Nanobody mutants against a bacterial pilus assembly protein

The target is a bacterial pilus assembly protein: MQKTIIDSGPLIALFDGSDKYHNKVLNFIKSYKGKLITSWPVITEVSHMLDFNLQVQIDFLKWCEMGGIEVYNITQDEISNIRIMMEKYIDIPMDLANGTLMYIANKEKIKNIVSIDSDFDIYITLKKQSLNNLLKKT

The starting nanobody, numbered sequentially along its chain, is: QVQLQESGGGLVQPGGSLRLSCAASGSISNVLAMGWYRQPPGKQREWVATIVMRTATSYADSVKGRFAISRDNAKNTVYLQMNDLKPEDTAVYYCNAFKIGGESWGQGTQVTVSS

Modelled complex:
């Protein structure tokens, strides 16, 4: 089963009908046949950005609960790996949400991402490749 | 799979209103997106409106301000309120639902806007 990490931007766009990426993201979700994986820092960021409407925040969590995305569990002993990566990219920079996604990509050997953010063009996996952003190809 | 049945179509004069309904065979609380598409005579099916979960709505430019999509999870029904109807709105209107596992389509309901 194909696995792809998903960033905050597309999730915010999916749950905000006025967002200019709303339809593009929805069409991607409709066509994608694999697992979408994210982290709790991303979930927190999305929920914060959807604070204009409590019902929208609840709808987002409901969709996560029903398996629309899989939330990857990062444990305390994995924090050092994320911290070291954020230090490597201090000049870009890499925030915590992006750091958790890059960590998951490395650990799970995931090559694909869904993101609006161009910073993922810069970040390189342990295999010396940038992630393939599936949203740019739609 | 969710089975969908549209209703509420008919003949209406320009400037008039219609409300389309799309009844689902089961719960829609787990359906990510519901929407309306239309196929004008002799043309390809085109997107009209979408609602993601209960509140995130979007519309085609040709219907913005005139059409409103809404969703009633308790009744397992999606609505399309169509106001200020024009002859170019004449089409077969199709309901669509997307949940994990795939997309479902209704059989369509005819809307004719003519004097």
């Amino acid at each position: 089963m194909q696995k792809t990490i998903i960033d905050s931007g597309p999730l915010i766009a999916l749950f905000d009908g006025s967002d200019k990426y709303h339809n593009k993201v929805l069409n991607f979700i409709k066509s994608y046949k694999g697992k979408l994986i994210t982290s709790w820092p991303v979930i927190t960021e999305v929920s914060h950005m959807l604070d204009f409407n409590l019902q929208v925040q609840i709808d987002f969590l409901k969709w996560c609960e029903m398996g629309g995305i899989e939330v990857y569990n990062i444990t305390q002993d994995e924090i050092s790996n994320i911290r070291i990566m954020m230090e490597k990219y201090i000049d870009i920079p890499m925030d915590l949400a992006n750091g958790t996604l890059m960590y998951i990509a490395n650990k799970e050997k995931i090559k694909n991402i869904v993101s609006i953010d161009s910073d993922f063009d810069i970040y390189i996996t342990l295999k010396k490749q940038s992630l393939n952003n599936l949203l740019k190809k739609t | 799979q969710v089975q969908l049945q549209e209703s509420g179509g008919g003949l209406v004069q320009p400037g008039g209103s219609l409300r389309l309904s799309c009844a689902a065979s089961g719960s829609i609380s787990n359906v990510l997106a519901m929407g309306w598409y239309r196929q004008p005579p002799g043309k390809q099916r085109e997107w009209v409106a979408t609602i993601v979960m209960r509140t995130a709505t979007s519309y085609a430019d040709s219907v913005k301000g005139r059409f409103a999509i809404s969703r009633d999870n308790a009744k397992n029904t999606v609505y399309l309120q169509m106001n200020d109807l024009k002859p170019e709105d004449t089409a077969v209107y199709y309901c669509n639902a997307f949940k994990i596992g795939g997309e479902s389509w209704g059989q369509g309901t005819q809307v004719t806007v003519s004097s």

All structures and binding effects described here are predicted by computation, and none has been measured in a laboratory.

Predicted binding by the S58G mutant trails far behind that of the starting design. In the nanobody's CDR2, Ser58 hydrogen bonds to target Asn23. Glycine removes the hydroxyl and makes the backbone more flexible. Either could matter in this sequence, but the mutant has no reliable bound structure to inspect. The starting design stays as the current lead.

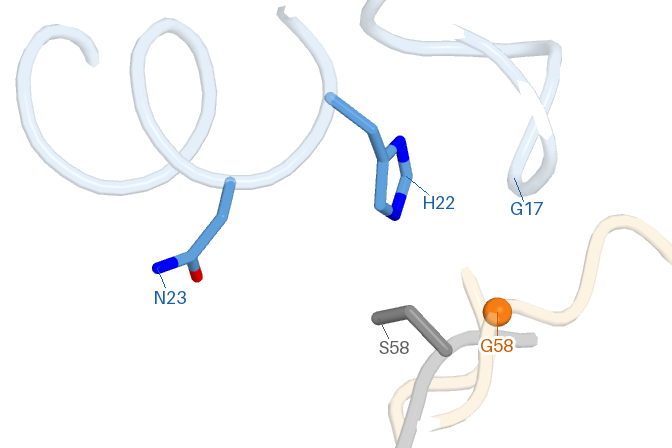
S58G near target Gly17, His22 and Asn23, with the old side chain in gray, the new in orange and target residues in blue. Dashes in these pictures mark polar contacts in a single prediction; the description keeps to bonds found in a majority of the models.

Model output for R54T with T57Y shows essentially unaltered binding, so neither is kept. Arg54 in CDR2 rests against target Gln55 and holds target Asp59 by a salt bridge and a backbone hydrogen bond. Threonine keeps the backbone bond and replaces the salt bridge with a hydrogen bond, suggesting that the charge is dispensable. Nanobody Tyr57, like the threonine before it, only grazes target Gly17.

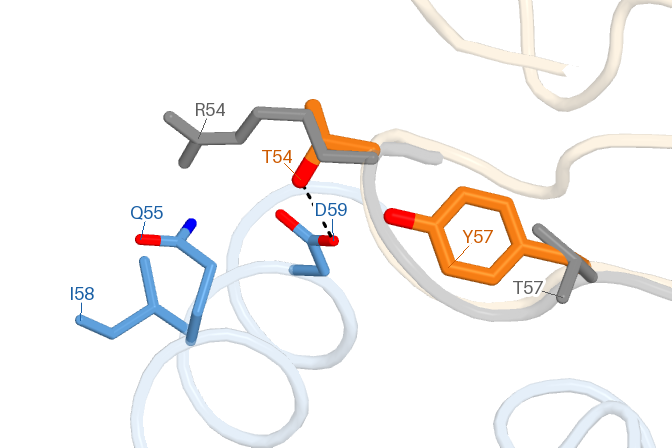
R54T and T57Y with target Gln55, Ile58 and Asp59.

Honestly, the S58Y and N96D mutant looks like a step backward in the prediction, and it is dropped. Tyr58 trades the bond to target Asn23 for packing and hydrogen bonds around target Gly17 and His22, while Asp96 in CDR3 forms a salt bridge with target Lys30. Nanobody Val52, however, loses target His22 and Leu26, so the new contacts may come at the expense of neighboring packing.

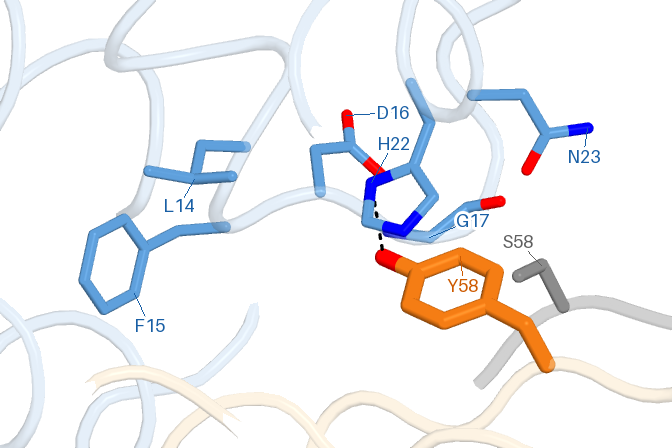
S58Y among target Asp16, Gly17, His22 and Asn23.

Computed binding by the L32M, S58G and E103N mutant surpasses that of the current lead, and all three mutations are carried forward. In CDR1, the longer, flexible Met32 keeps leucine's contact with target Trp63 and also reaches Met66. In CDR3, Asn103 gives up a salt bridge to target Lys30, instead lying against it and bonding to its backbone. Gly58 loses the bond to target Asn23. Nanobody Val52 leaves target His22 and Leu26 and, along with nanobody Met53, gains target Trp63, while framework Trp47 picks up His22. Better packing around Trp63 is a plausible cause, and the effect of Gly58 evidently depends on the surrounding sequence.

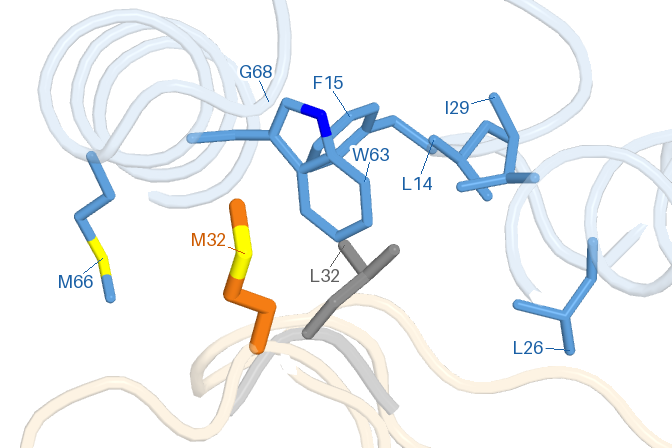
L32M with target Phe15, Ile29, Trp63 and Met66.

For M53Q, F98V and I100T together, the model gives severely impaired binding, and the lead stands. Nanobody Met53 lies against target Phe15, Asp59, Lys62, Trp63 and Met66. In CDR3, Phe98 covers target Ile29, Lys30 and Trp63, and Ile100 meets target Gly67. The mutant cannot be placed reliably, perhaps because smaller or more polar side chains strip away too much hydrophobic packing.

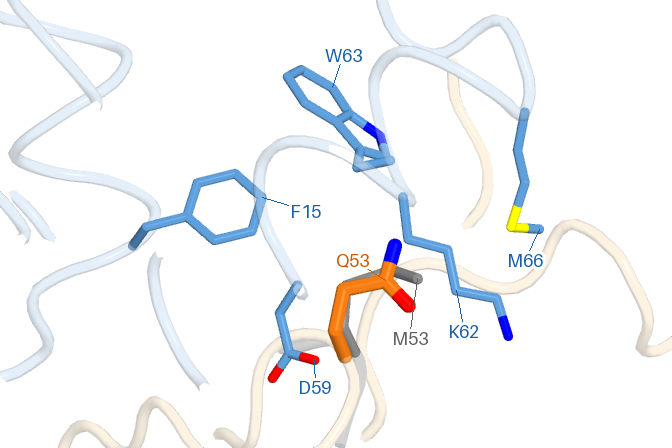
M53Q with target Phe15, Asp59, Lys62, Trp63 and Met66.

The R54K, A56R and I100L mutant looks like a long step backward in predicted binding and is discarded. In the lead, Arg54 bonds through its backbone to target Asp59, Ala56 in CDR2 sits on target Phe15, and Ile100 touches target Gly67. No convincing complex emerges for the mutant. A long, charged arginine may fit poorly beside Phe15, though its effect is not isolated.

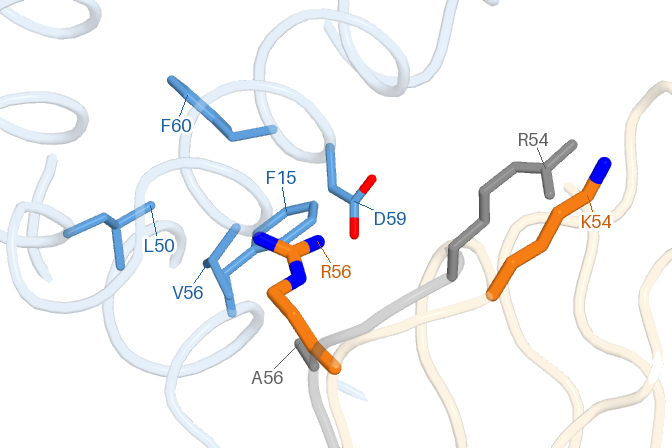
A56R and R54K laid onto the earlier design's pose, near target Phe15, Val56 and Asp59.

Predicted binding by the T50L mutant resembles that of the current lead, so Thr50 stays. This CDR2 threonine rests on target Leu26, whereas leucine meets target Lys30 as the nanobody shifts. Nanobody Ile28 and Asn30 gain contact with target Met66, but Met32 loses target Trp63 and Met66, and framework Tyr37 loses its hydrogen bond to target Lys30. The gains and losses appear to cancel.

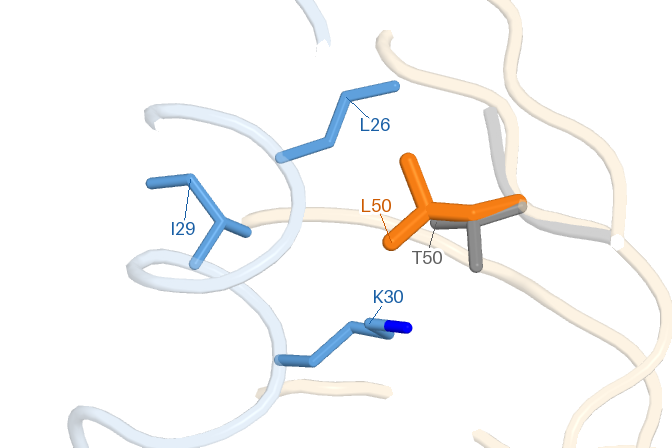
T50L with target Leu26, Ile29 and Lys30, the old binder laid onto the new pose.

Model output for A56V with I100L shows improved binding, and this mutant becomes the current lead. Nanobody Val56 keeps alanine's contact with target Phe15 and extends to the target's own Val56. Leu100 lies on target Gly67 as isoleucine did. A modestly larger side chain may fill hydrophobic space at position 56, although either mutation could contribute.

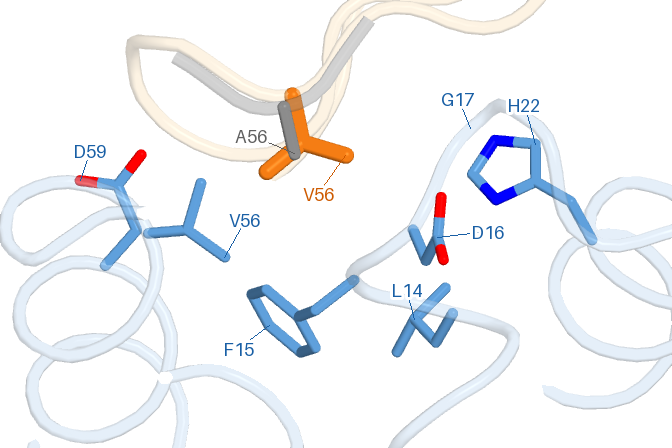
A56V with target Phe15, Asp16 and Val56.

Frankly, the R54N and L100F mutant looks like a major setback in the model, and it is not kept. Without a dependable bound structure, the fate of Arg54's backbone bond to target Asp59 and Leu100's packing on target Gly67 is unclear. A rigid aromatic ring may be hard to fit so close to the target's backbone.

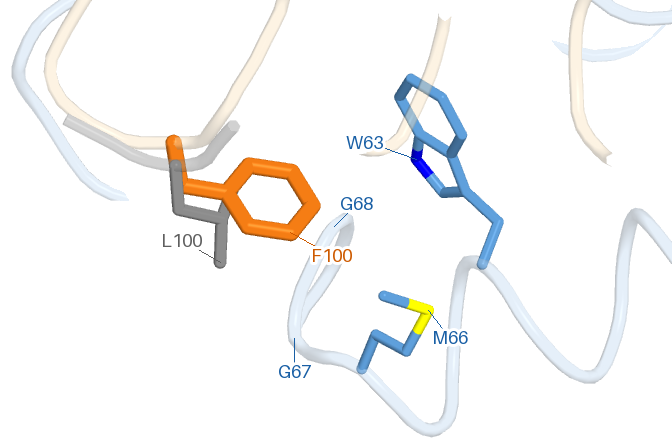
L100F laid onto the earlier design's pose, beside target Trp63, Met66, Gly67 and Gly68.

Binding by the S29D mutant is predicted to exceed that of the current lead, and Asp29 is carried forward. Serine and aspartate at this CDR1 position both merely brush target Met66. The mutation adds a negative charge at the edge of the interface, but the contacts do not explain the gain.

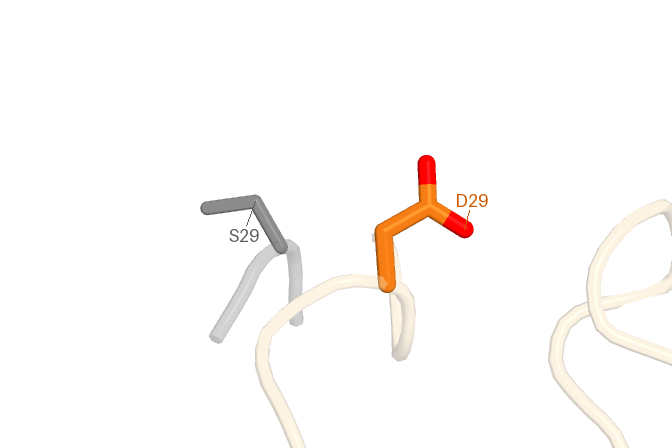
S29D, with no target residue close enough to be drawn.

The model reports greatly impaired binding for M32L with L100Q, so both are rejected. Leu32 still touches target Trp63 but no longer reaches Met66, and polar Gln100 only skims target Met66 and Gly67. Nanobody Val52 and Phe98 both lose target Trp63, which suggests that the hydrophobic cluster around that ring loosens.

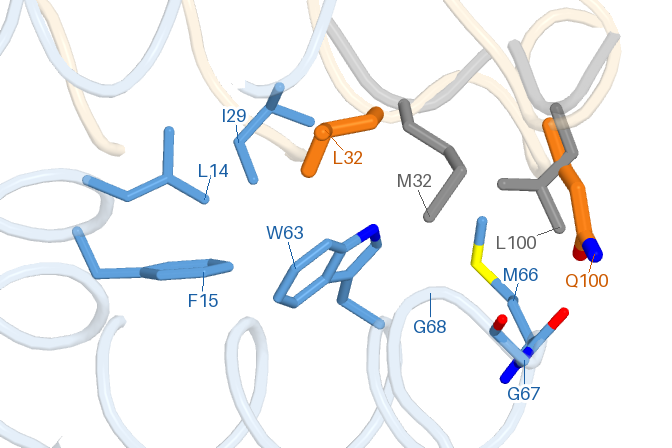
M32L and L100Q with target Trp63, Met66 and Gly67.

The R54K, V56L and F98W mutant looks like a large step backward in the prediction and is set aside. Lys54 and Leu56 retain their predecessors' contacts. So does Trp98, which adds a hydrogen bond to the backbone of target Lys30, while nanobody Asn103 loses its hold on that residue. The larger ring may displace Asn103, though this hardly accounts for so large a drop.

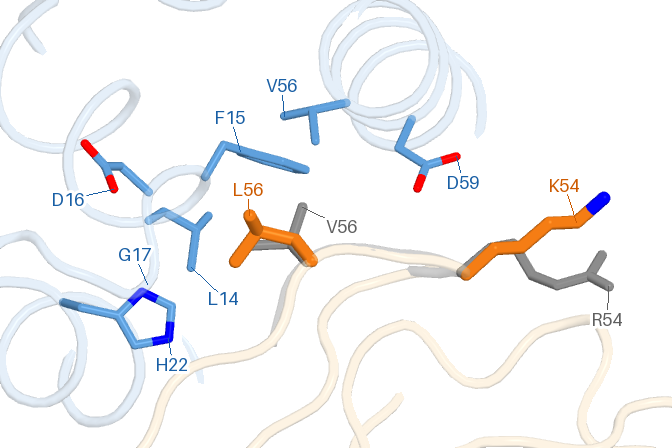
V56L and R54K with target Phe15, Asp16, Val56 and Asp59.

Modelled binding by the G58H and L100Q mutant falls far short of the current lead, which stays. Where glycine hardly makes contact, His58 hydrogen bonds to target Gly17 and Asn23 and leans on His22. Gln100 swaps packing on target Gly67 for a bond to its backbone. Despite some new packing elsewhere, nanobody Met32, Trp47 and Val52 lose target Met66, His22 and Trp63, respectively. The added hydrogen bonds apparently cannot compensate.

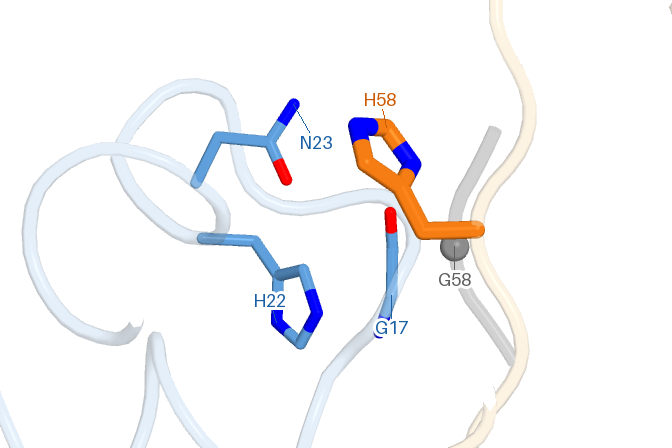
G58H with target Gly17, His22 and Asn23.

Model output for M53P, Y59D and F98I shows sharply impaired binding, and none is kept. No trustworthy complex is obtained. Nanobody Tyr59 only grazes target Gly17, but Met53 and Phe98 both pack broadly around target Trp63. Proline constrains the backbone and lacks methionine's reach, and isoleucine lacks phenylalanine's flat face, so lost packing is a likely cause.

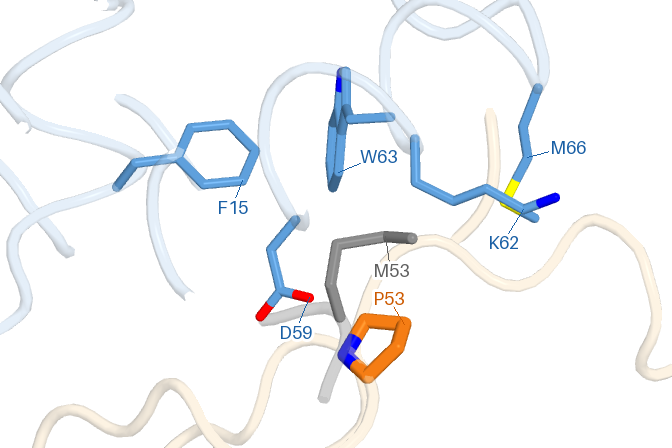
M53P laid onto the earlier design's pose, with target Phe15, Lys62, Trp63 and Met66.

Honestly, the M32L and T57R mutant looks like a serious loss of predicted binding, and the lead is unchanged. Leu32 again fails to reach target Met66, and Arg57 finds no stable partner where threonine brushed target Gly17. The nanobody shifts, taking Trp47 off target His22 and Asn23, and Leu100 off target Gly67. This fits a preference for methionine at position 32 without isolating it.

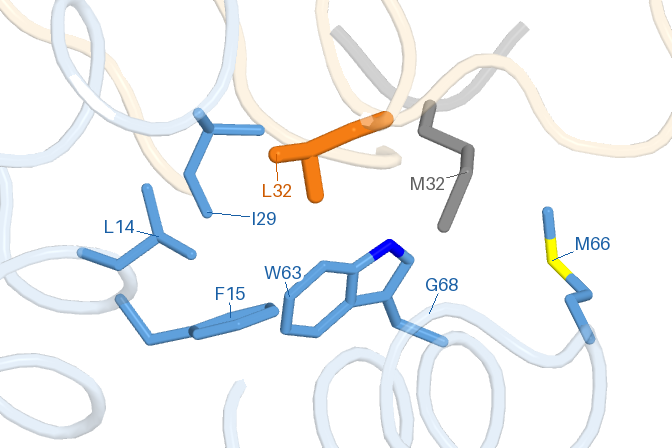
M32L with target Phe15, Ile29, Trp63 and Met66.

Expected binding by the V56F, G58S and L100H mutant lags far behind that of the current lead, so it is dropped. It has no reliable placement to show whether Ser58 regains target Asn23. Rings now replace the aliphatic side chains that sat against target Phe15 and Gly67, and either site may be crowded.

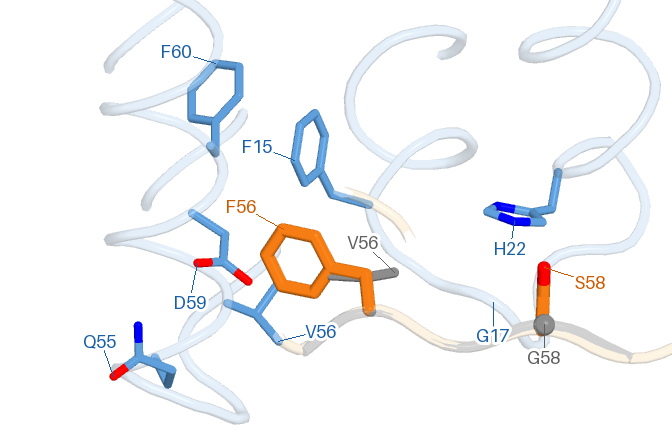
V56F and G58S laid onto the earlier design's pose, near target Phe15, Gly17, His22 and Val56.

For V56W alone, the model returns heavily impaired binding, and valine is retained. Nanobody Val56 nestles among target Phe15, Asp16 and Val56, whereas the tryptophan mutant yields no credible complex. As the only mutation, it gives the clearest indication that this space is too small for a bulky ring.

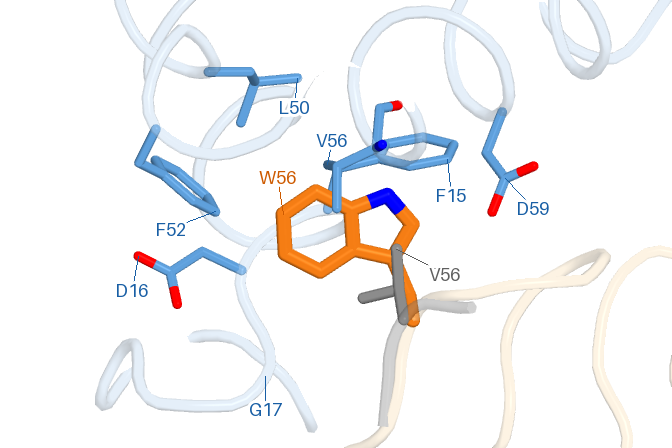
V56W laid onto the earlier design's pose, among target Phe15, Asp16, Phe52 and Val56.

The G58D and L100E mutant looks like a big step backward in computed binding and is not adopted. Asp58 sits more closely against target Gly17 and His22 than glycine does and bonds to Asn23, but Glu100 loses target Gly67 and finds no steady replacement. Nanobody Met32 moves from target Met66 to Leu14 and Ile29, and framework Tyr37 and Trp47 lose target Lys30 and His22. New polar contact again seems a poor exchange for the lead's packing.

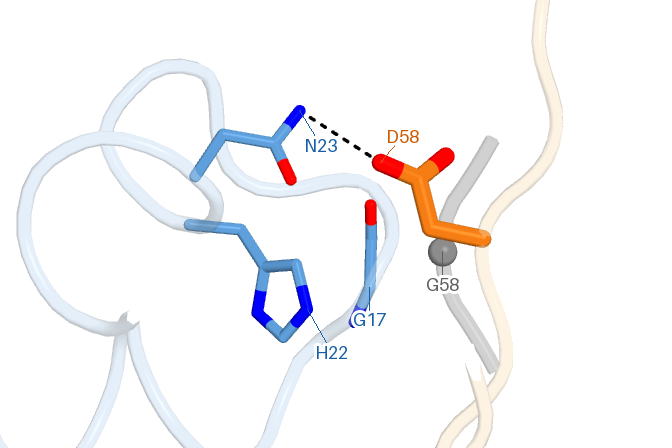
G58D with target Gly17, His22 and Asn23.

The best design overall carries S29D, L32M, A56V, S58G, I100L and E103N, has a confidently modelled interface, and is predicted to bind far better than the start: QVQLQESGGGLVQPGGSLRLSCAASGSIDNVMAMGWYRQPPGKQREWVATIVMRTVTGYADSVKGRFAISRDNAKNTVYLQMNDLKPEDTAVYYCNAFKLGGNSWGQGTQVTVSS

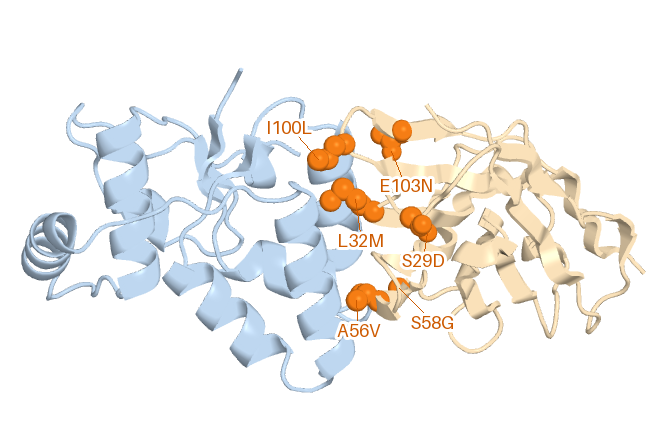
The whole final complex, with the target in pale blue, the nanobody in pale orange and side chains that differ from the start as orange spheres.

The predictions favor a binder that covers the target's hydrophobic surface at Phe15, Trp63 and Met66. Flexible methionines at nanobody positions 32 and 53, compact Val52 and aromatic Phe98 provide that cover. Position 56 does best with a small hydrophobic residue such as valine, and position 100 with an aliphatic one such as leucine against target Gly67. Nanobody Trp47 and Thr50 extend the packing to target His22, Asn23 and Leu26.

Around this core, the favored design offers hydrogen bonds to target Asp59, from nanobody Thr55 and the backbone of Arg54, and to target Lys30, from nanobody Tyr37, Asn96 and Asn103. Salt bridges to these target residues appear unnecessary. Nanobody Asp29 helps for no evident structural reason, and Gly58 belongs to the best combination although it is harmful alone in the starting design.

The predictions argue directly against tryptophan at position 56. On the weaker evidence of combined mutations, they also disfavor other large residues there, replacing Met32, Met53 or Phe98, and putting polar, charged or aromatic side chains at position 100. Extra hydrogen bonds are best avoided when they come at the cost of the packing around target Trp63 and Met66.